# A nanobody against a periplasmic divalent cation tolerance protein

Target, a periplasmic divalent cation tolerance protein from Gammaproteobacteria: MAMSVSPSPDTLQLVLCTCPQSEARDLAQSLVSQRLAACVNILPSVSSVYRWDEQVVAEDEALLIIKTCADQREALFTQLAELHPYAVPEIISLPAGSVWPGYQAWVRDETRPLP

Starting nanobody (VHH): DVQLVESGGGLVQPGGSLRLSCAYSGSFFNKFTIDWYRQAPGKERELVAGILVRNSDIADSTNYADSVKGRFTISRDSAKNTVYLQMNSLKPEDTAVYYCNAGLRIGQTEYHYWGQGTQVTVSS

The site combines strand residues of the target, including Y50, W52 and E59, with a helix carrying A81 and E82 and the loop from H84 to E90. It mixes aromatic surface, exposed backbone and acidic side chains. The nanobody's CDR1 and CDR2 meet the helix, CDR3 lies against the strands, and both CDR1 and CDR3 reach the loop.

All structures and binding effects here are computed, not measured. Numbering runs sequentially along each chain, without an antibody scheme. Residues belong to the binder unless marked as the target's. Each design is made from the current lead and compared with it, beginning with the starting nanobody.

## CDR3 and its neighbors along the strands

The way I see it, G107A with Y111L is a large predicted loss for binding. The model cannot place this design with confidence. In the current lead, G107 grazes target Y50, E59 and Y86, and Y111 packs against target W52. Alanine may restrict the loop, or leucine may replace the aromatic contact poorly, but the pair cannot be separated.

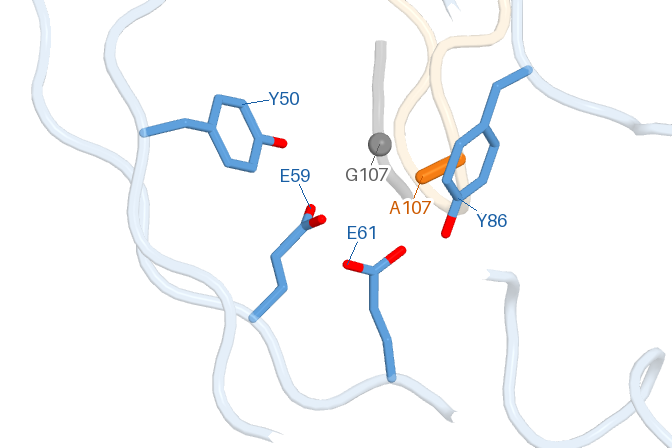
G107A laid onto the earlier pose near target Y50, E59, E61 and Y86, with the old side chain gray, the new one orange and target residues blue. Dashes in these pictures mark polar contacts in a single prediction; the description keeps to bonds found in a majority of the models.

Flag on I58L with Q108E: a predicted affinity gain. In CDR2, leucine packs against target E82 just as isoleucine does. The larger change is in CDR3, where E108 keeps the backbone hydrogen bond to target E59, gives up the bond to target D60, packs against target P20 and hydrogen-bonds to target Y86. A carboxylate is a good acceptor for a tyrosine hydroxyl, which may outweigh repulsion from nearby target E61. Both substitutions enter the current lead.

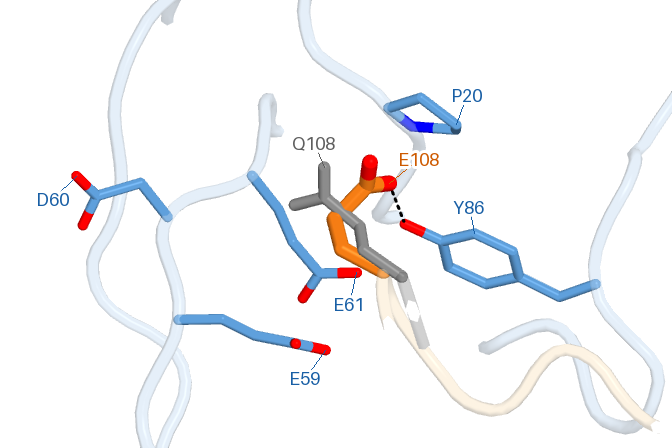
Q108E with target P20, E59, D60, E61 and Y86.

Annotation for F29V: predicted to be affinity-neutral. In CDR1, F29 packs against target W52 and V88. The smaller valine retains only V88, while S27 picks up contact with W52, perhaps compensating. The current lead keeps F29.

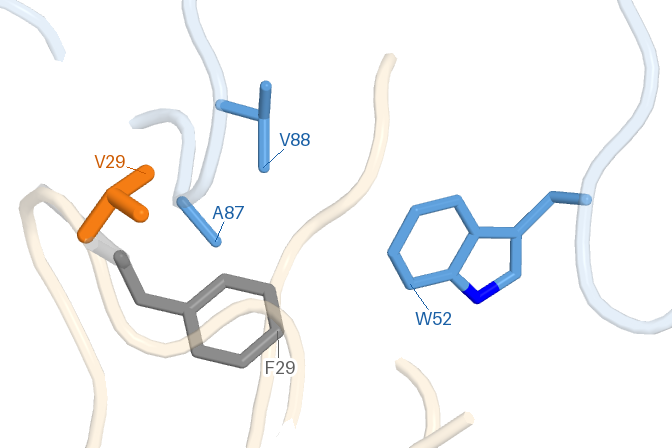
F29V with target W52, A87 and V88.

As I read it, G107Y is a predicted non-event for binding. Where glycine hardly makes contact, tyrosine packs against target S48, Y50, E61 and Y86. There is evidently room in the model for a large side chain, but filling it brings no clear benefit, and glycine stays.

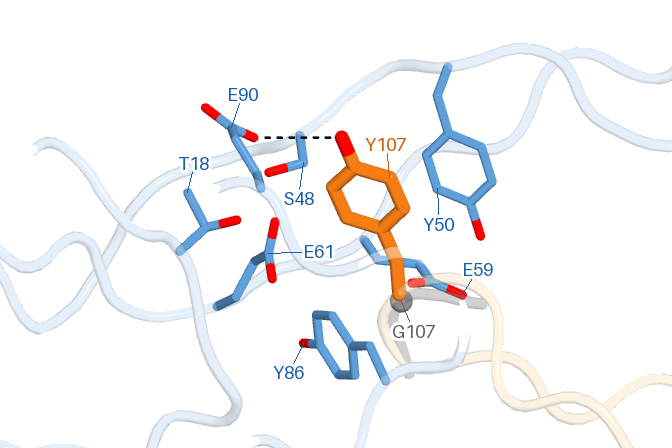
G107Y with target S48, Y50, E61 and Y86.

Flag on L104F with G107E: a large predicted affinity loss. No reliable pose emerges. In CDR3, L104 normally rests on target A87, where a rigid ring may fit poorly. Glutamate at 107 would also bring negative charge toward target E59 and E61. Either could be responsible.

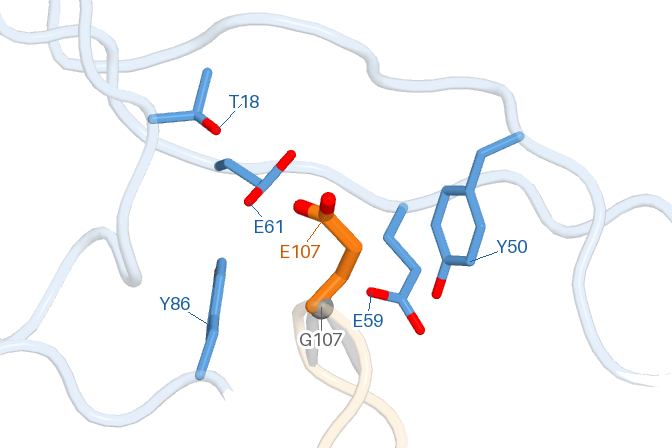
G107E with target T18, Y50, E59, E61 and Y86.

Annotation for E108F with Y113Q: predicted to be strongly affinity-reducing. The design has no dependable placement. Phenylalanine cannot reproduce the side-chain hydrogen bond from E108 to target Y86. Glutamine lacks the ring and reach of Y113, a CDR3 residue that hydrogen-bonds to target W52 and D53. The cost cannot be divided between them.

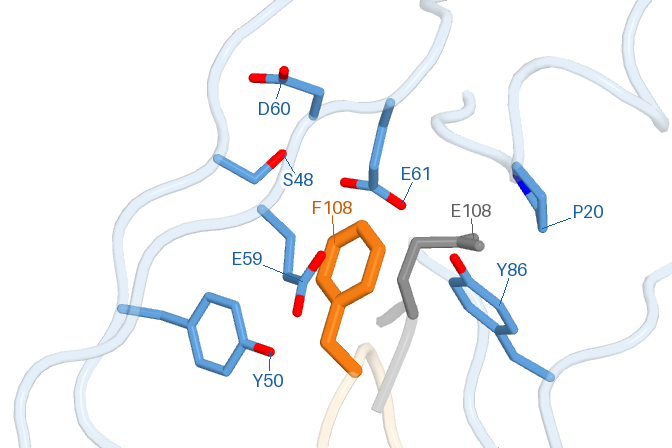
E108F with target P20, E59, E61 and Y86.

## Around target W52 and A87

The way I see it, L104W with Y111W is a large loss for predicted binding. W104 still packs against target A87, and W111 extends beyond target W52 to D53, Q55 and V57. In CDR1, however, N30 loses its hydrogen bonds to the backbone of target A81 and Y86, although K31 picks up a bond to A81. I infer that the added bulk shifts the fit, and that broader packing does not repay the disturbance.

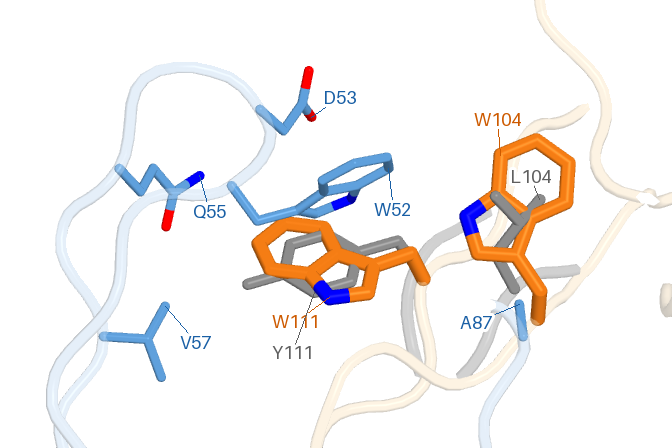
Y111W and L104W with target W52, D53, Q55, V57 and A87.

Flag on L58Q with Y111D: a predicted affinity loss. Q58 keeps the packing against target E82 and adds a hydrogen bond, but D111 scarcely reaches target W52. The bonds from the I106 backbone to target Y50 and from E108 to target Y86 also disappear. Replacing a ring with a short acid may loosen CDR3, though neither substitution is tested alone.

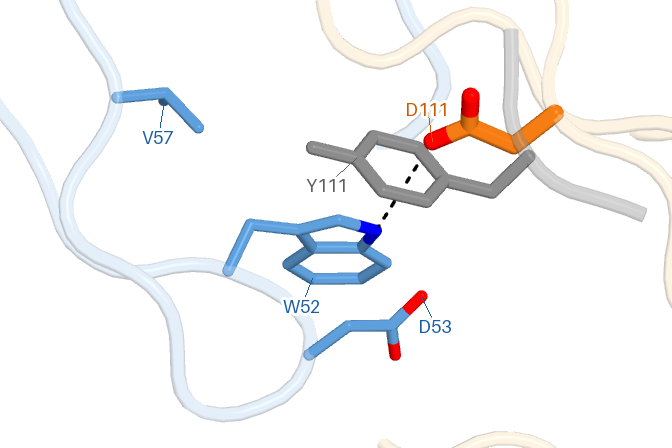
Y111D with target W52, D53 and V57.

Annotation for F29P with R105H: strongly affinity-reducing in the model. The pose is unresolved. In the current lead, R105 of CDR3 forms a salt bridge with target E23, packs against target P85 and Y86, and pairs backbone to backbone with target A87. Histidine is shorter and mostly uncharged. Proline, meanwhile, removes the F29 ring and may distort CDR1, so the cause stays open.

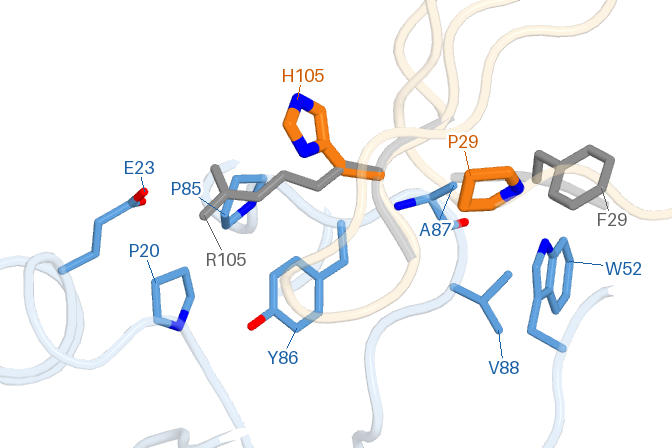
R105H and F29P laid onto the earlier pose near target E23, W52, P85, Y86, A87 and V88.

To my eye, L104D is a large predicted loss for binding. It yields no trustworthy pose, and here a single substitution is responsible. Leucine covers the methyl group of target A87. Aspartate would put a charge against that nonpolar surface, probably paying to shed water with nothing to pair with.

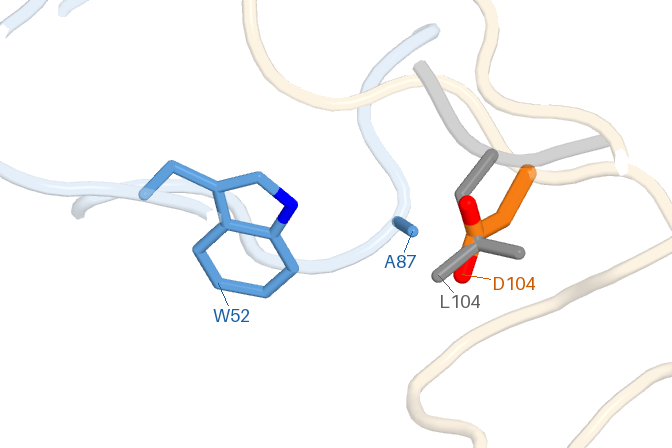
L104D with target W52 and A87.

Flag on R105Y with Y111E: a large drop in predicted affinity. Again the binder cannot be confidently positioned. Y105 cannot form arginine's salt bridge with target E23, while E111 replaces the ring against target W52 with an acid near target D53. Both are plausible liabilities.

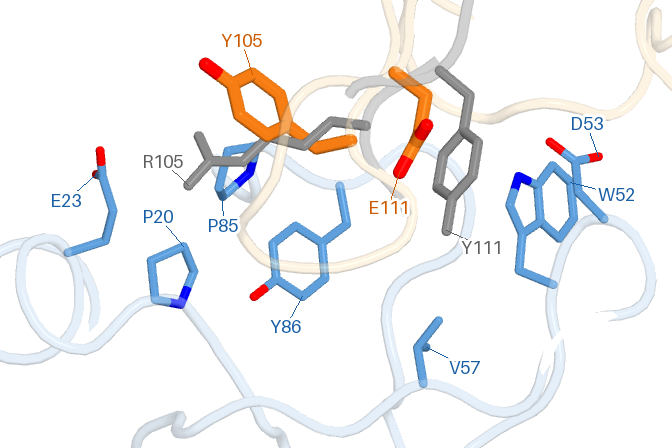
R105Y and Y111E with target E23, W52, D53, P85 and Y86.

## CDR1 and the CDR3 tip

Annotation for F29W with I34V: predicted to be affinity-enhancing. W29 only brushes target A87 and V88, giving up phenylalanine's packing against target W52 and V88. Position 34, also in CDR1, has no steady target contact before or after. The close approach of E108 to target E61 disappears, but the contacts do not really explain the result. Both substitutions join the current lead.

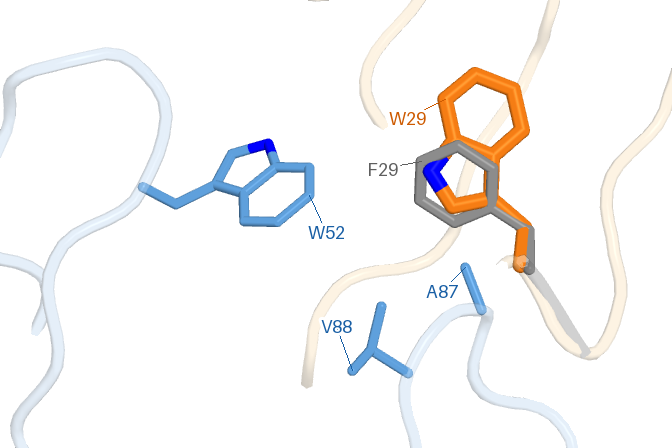
F29W with target W52, A87 and V88.

The way I see it, G107R is a predicted gain for binding. In place of glycine's faint contacts, arginine packs against target Y50, E61 and Y86, hydrogen-bonds to target T18 and forms salt bridges with target E61 and E90. Neighboring E108 gains packing against target E59 and Y86. Tyrosine fills similar space without benefit in an earlier lead, so the positive charge and polar reach probably make the difference. R107 is carried forward.

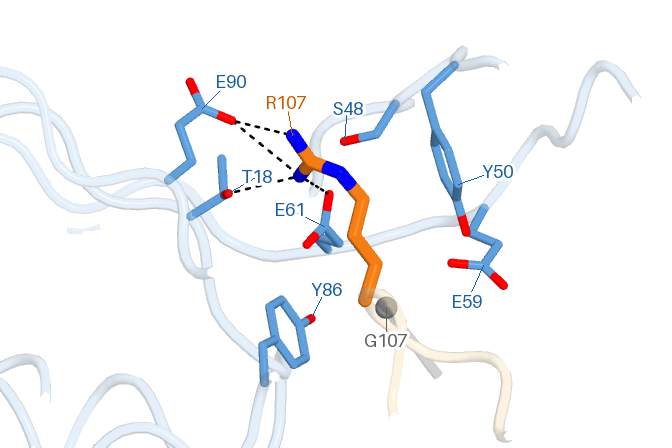
G107R with target T18, Y50, E61, Y86 and E90.

Flag on N30H with Y111I: a large predicted affinity loss. H30 keeps its bonds to the backbone of target A81 and A87, but loses asparagine's bond to the backbone of target Y86 and its packing against target A87 and P89. I111 still touches target W52, yet the backbone bonds from I106 to target Y50 and from T109 to target E59 are gone. Both loops appear less well seated, and either substitution may contribute.

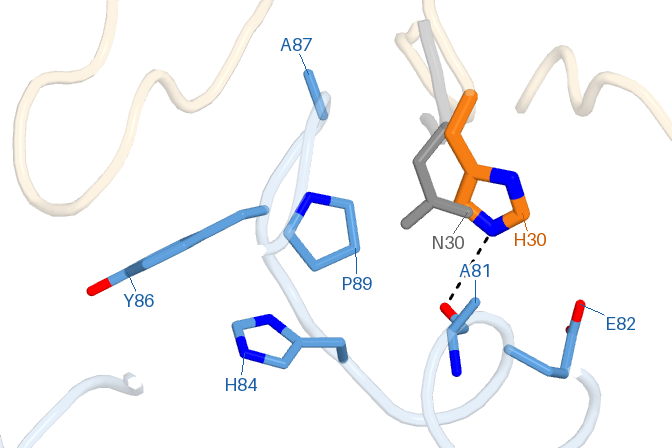
N30H with target A81, Y86, A87 and P89.

## From the helix across to the strands

Annotation for L58I: affinity-neutral by prediction. This restores the starting residue, and both isomers pack against target E82. Their equivalence here suggests that Q108E drives the earlier paired gain, although the background has since changed. The current lead keeps L58.

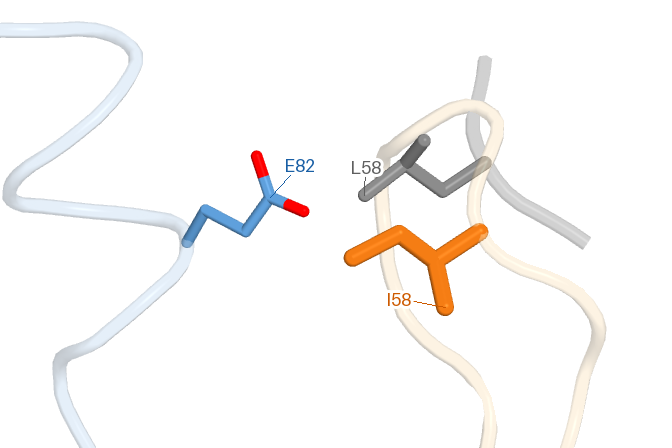
L58I with target E82.

As I read it, K31H with E108R is a predicted loss for binding. In CDR1, K31 hydrogen-bonds to the backbone of target E82 and H84, whereas histidine bonds to H84 and P85. R108 keeps the backbone bond to target E59 and reaches target D60 and E61, but gives up the hydrogen bond to target Y86 and the packing against target P20. No salt bridge appears, so adding positive charge near acids may not be enough without the geometry to pair them.

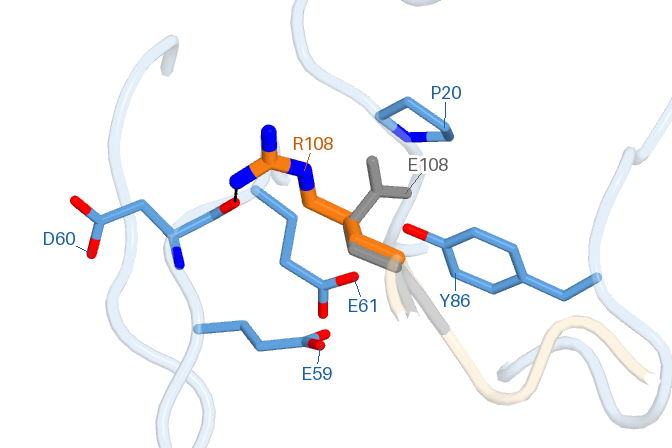
E108R with target P20, E59, D60, E61 and Y86.

Flag on R105D with I106T: a large loss in computed affinity. D105 keeps the backbone pairing with target A87 and the contact with target Y86, but no longer packs against target P85. T106 still touches target W52, and bonds to target Y50 through its side chain instead of its backbone. N30 and E108 also lose some packing. Shorter, more polar residues probably cover this surface less well, and an acid may suit it poorly.

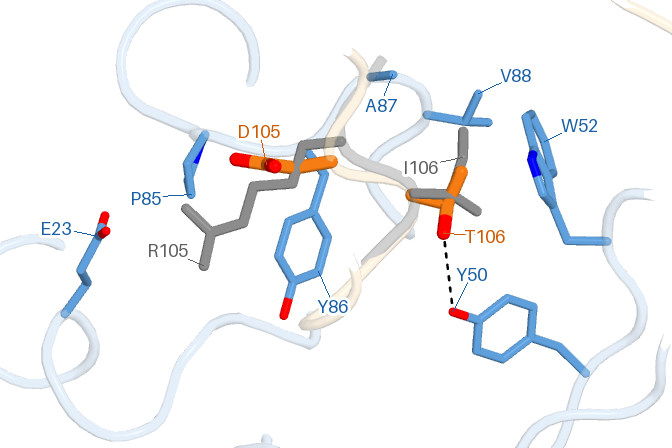
I106T and R105D with target E23, Y50, W52, P85, Y86 and A87.

Annotation for L58I with R107G: predicted to be affinity-reducing. I58 still packs against target E82, but glycine gives up the salt bridges with target E61 and E90, the bond to target T18 and most of arginine's packing. Since L58I alone is neutral on this same lead, the loss points to removing R107, which stays.

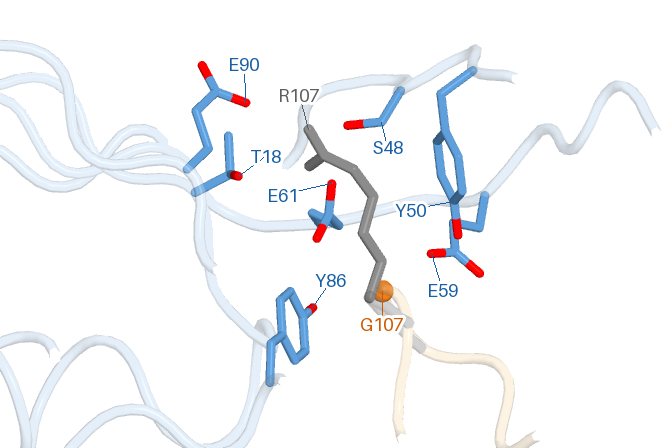
R107G with target T18, Y50, E61, Y86 and E90.

## The overall best design

The best design carries F29W, I34V, I58L, G107R and Q108E. It is predicted to bind far better than the starting nanobody, with moderate confidence in the modelled interface.

Final sequence: DVQLVESGGGLVQPGGSLRLSCAYSGSFWNKFTVDWYRQAPGKERELVAGILVRNSDLADSTNYADSVKGRFTISRDSAKNTVYLQMNSLKPEDTAVYYCNAGLRIRETEYHYWGQGTQVTVSS

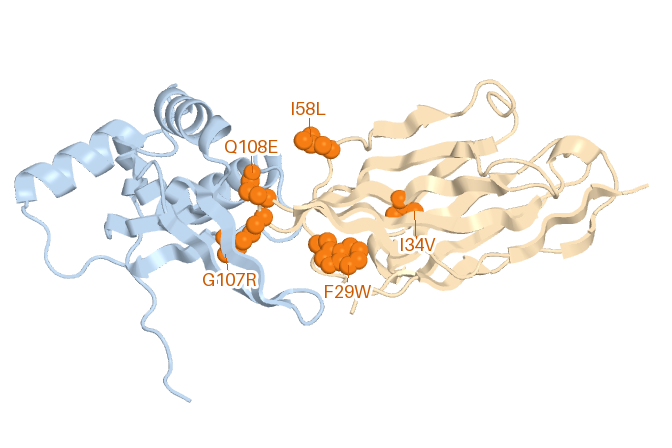
The whole final complex, with the target pale blue, the binder pale orange and side chains that differ from the start as orange spheres.

## What this target wants from a binder

The predictions favor a long, positive side chain at 107, where arginine reaches target E61 and E90 while lying against target Y50 and Y86. Bulk alone brings no gain. At 108 they favor glutamate, which can accept a hydrogen bond from target Y86, though that evidence comes from paired substitutions.

Along the target's H84 to E90 loop, the models favor a compact amide at 30 and lysine at 31 for bonding to backbone, leucine at 104 against target A87, and arginine at 105 along target P85 and Y86. Around target W52, they favor keeping I106, Y111 and Y113. Apart from 104, these positions are only changed in pairs, so their individual importance is less certain.

Position 58 accepts leucine or isoleucine. Position 29 tolerates valine, and tryptophan there is favored together with V34 for reasons that remain unclear.

The clearest thing to avoid is aspartate at 104. The predictions also disfavor the combinations that enlarge 104, put an acid at 105, 107 or 111, or replace the tyrosine at 111. Extra contact is not favored when it comes at the expense of the hydrogen bonds that seat CDR1 and CDR3.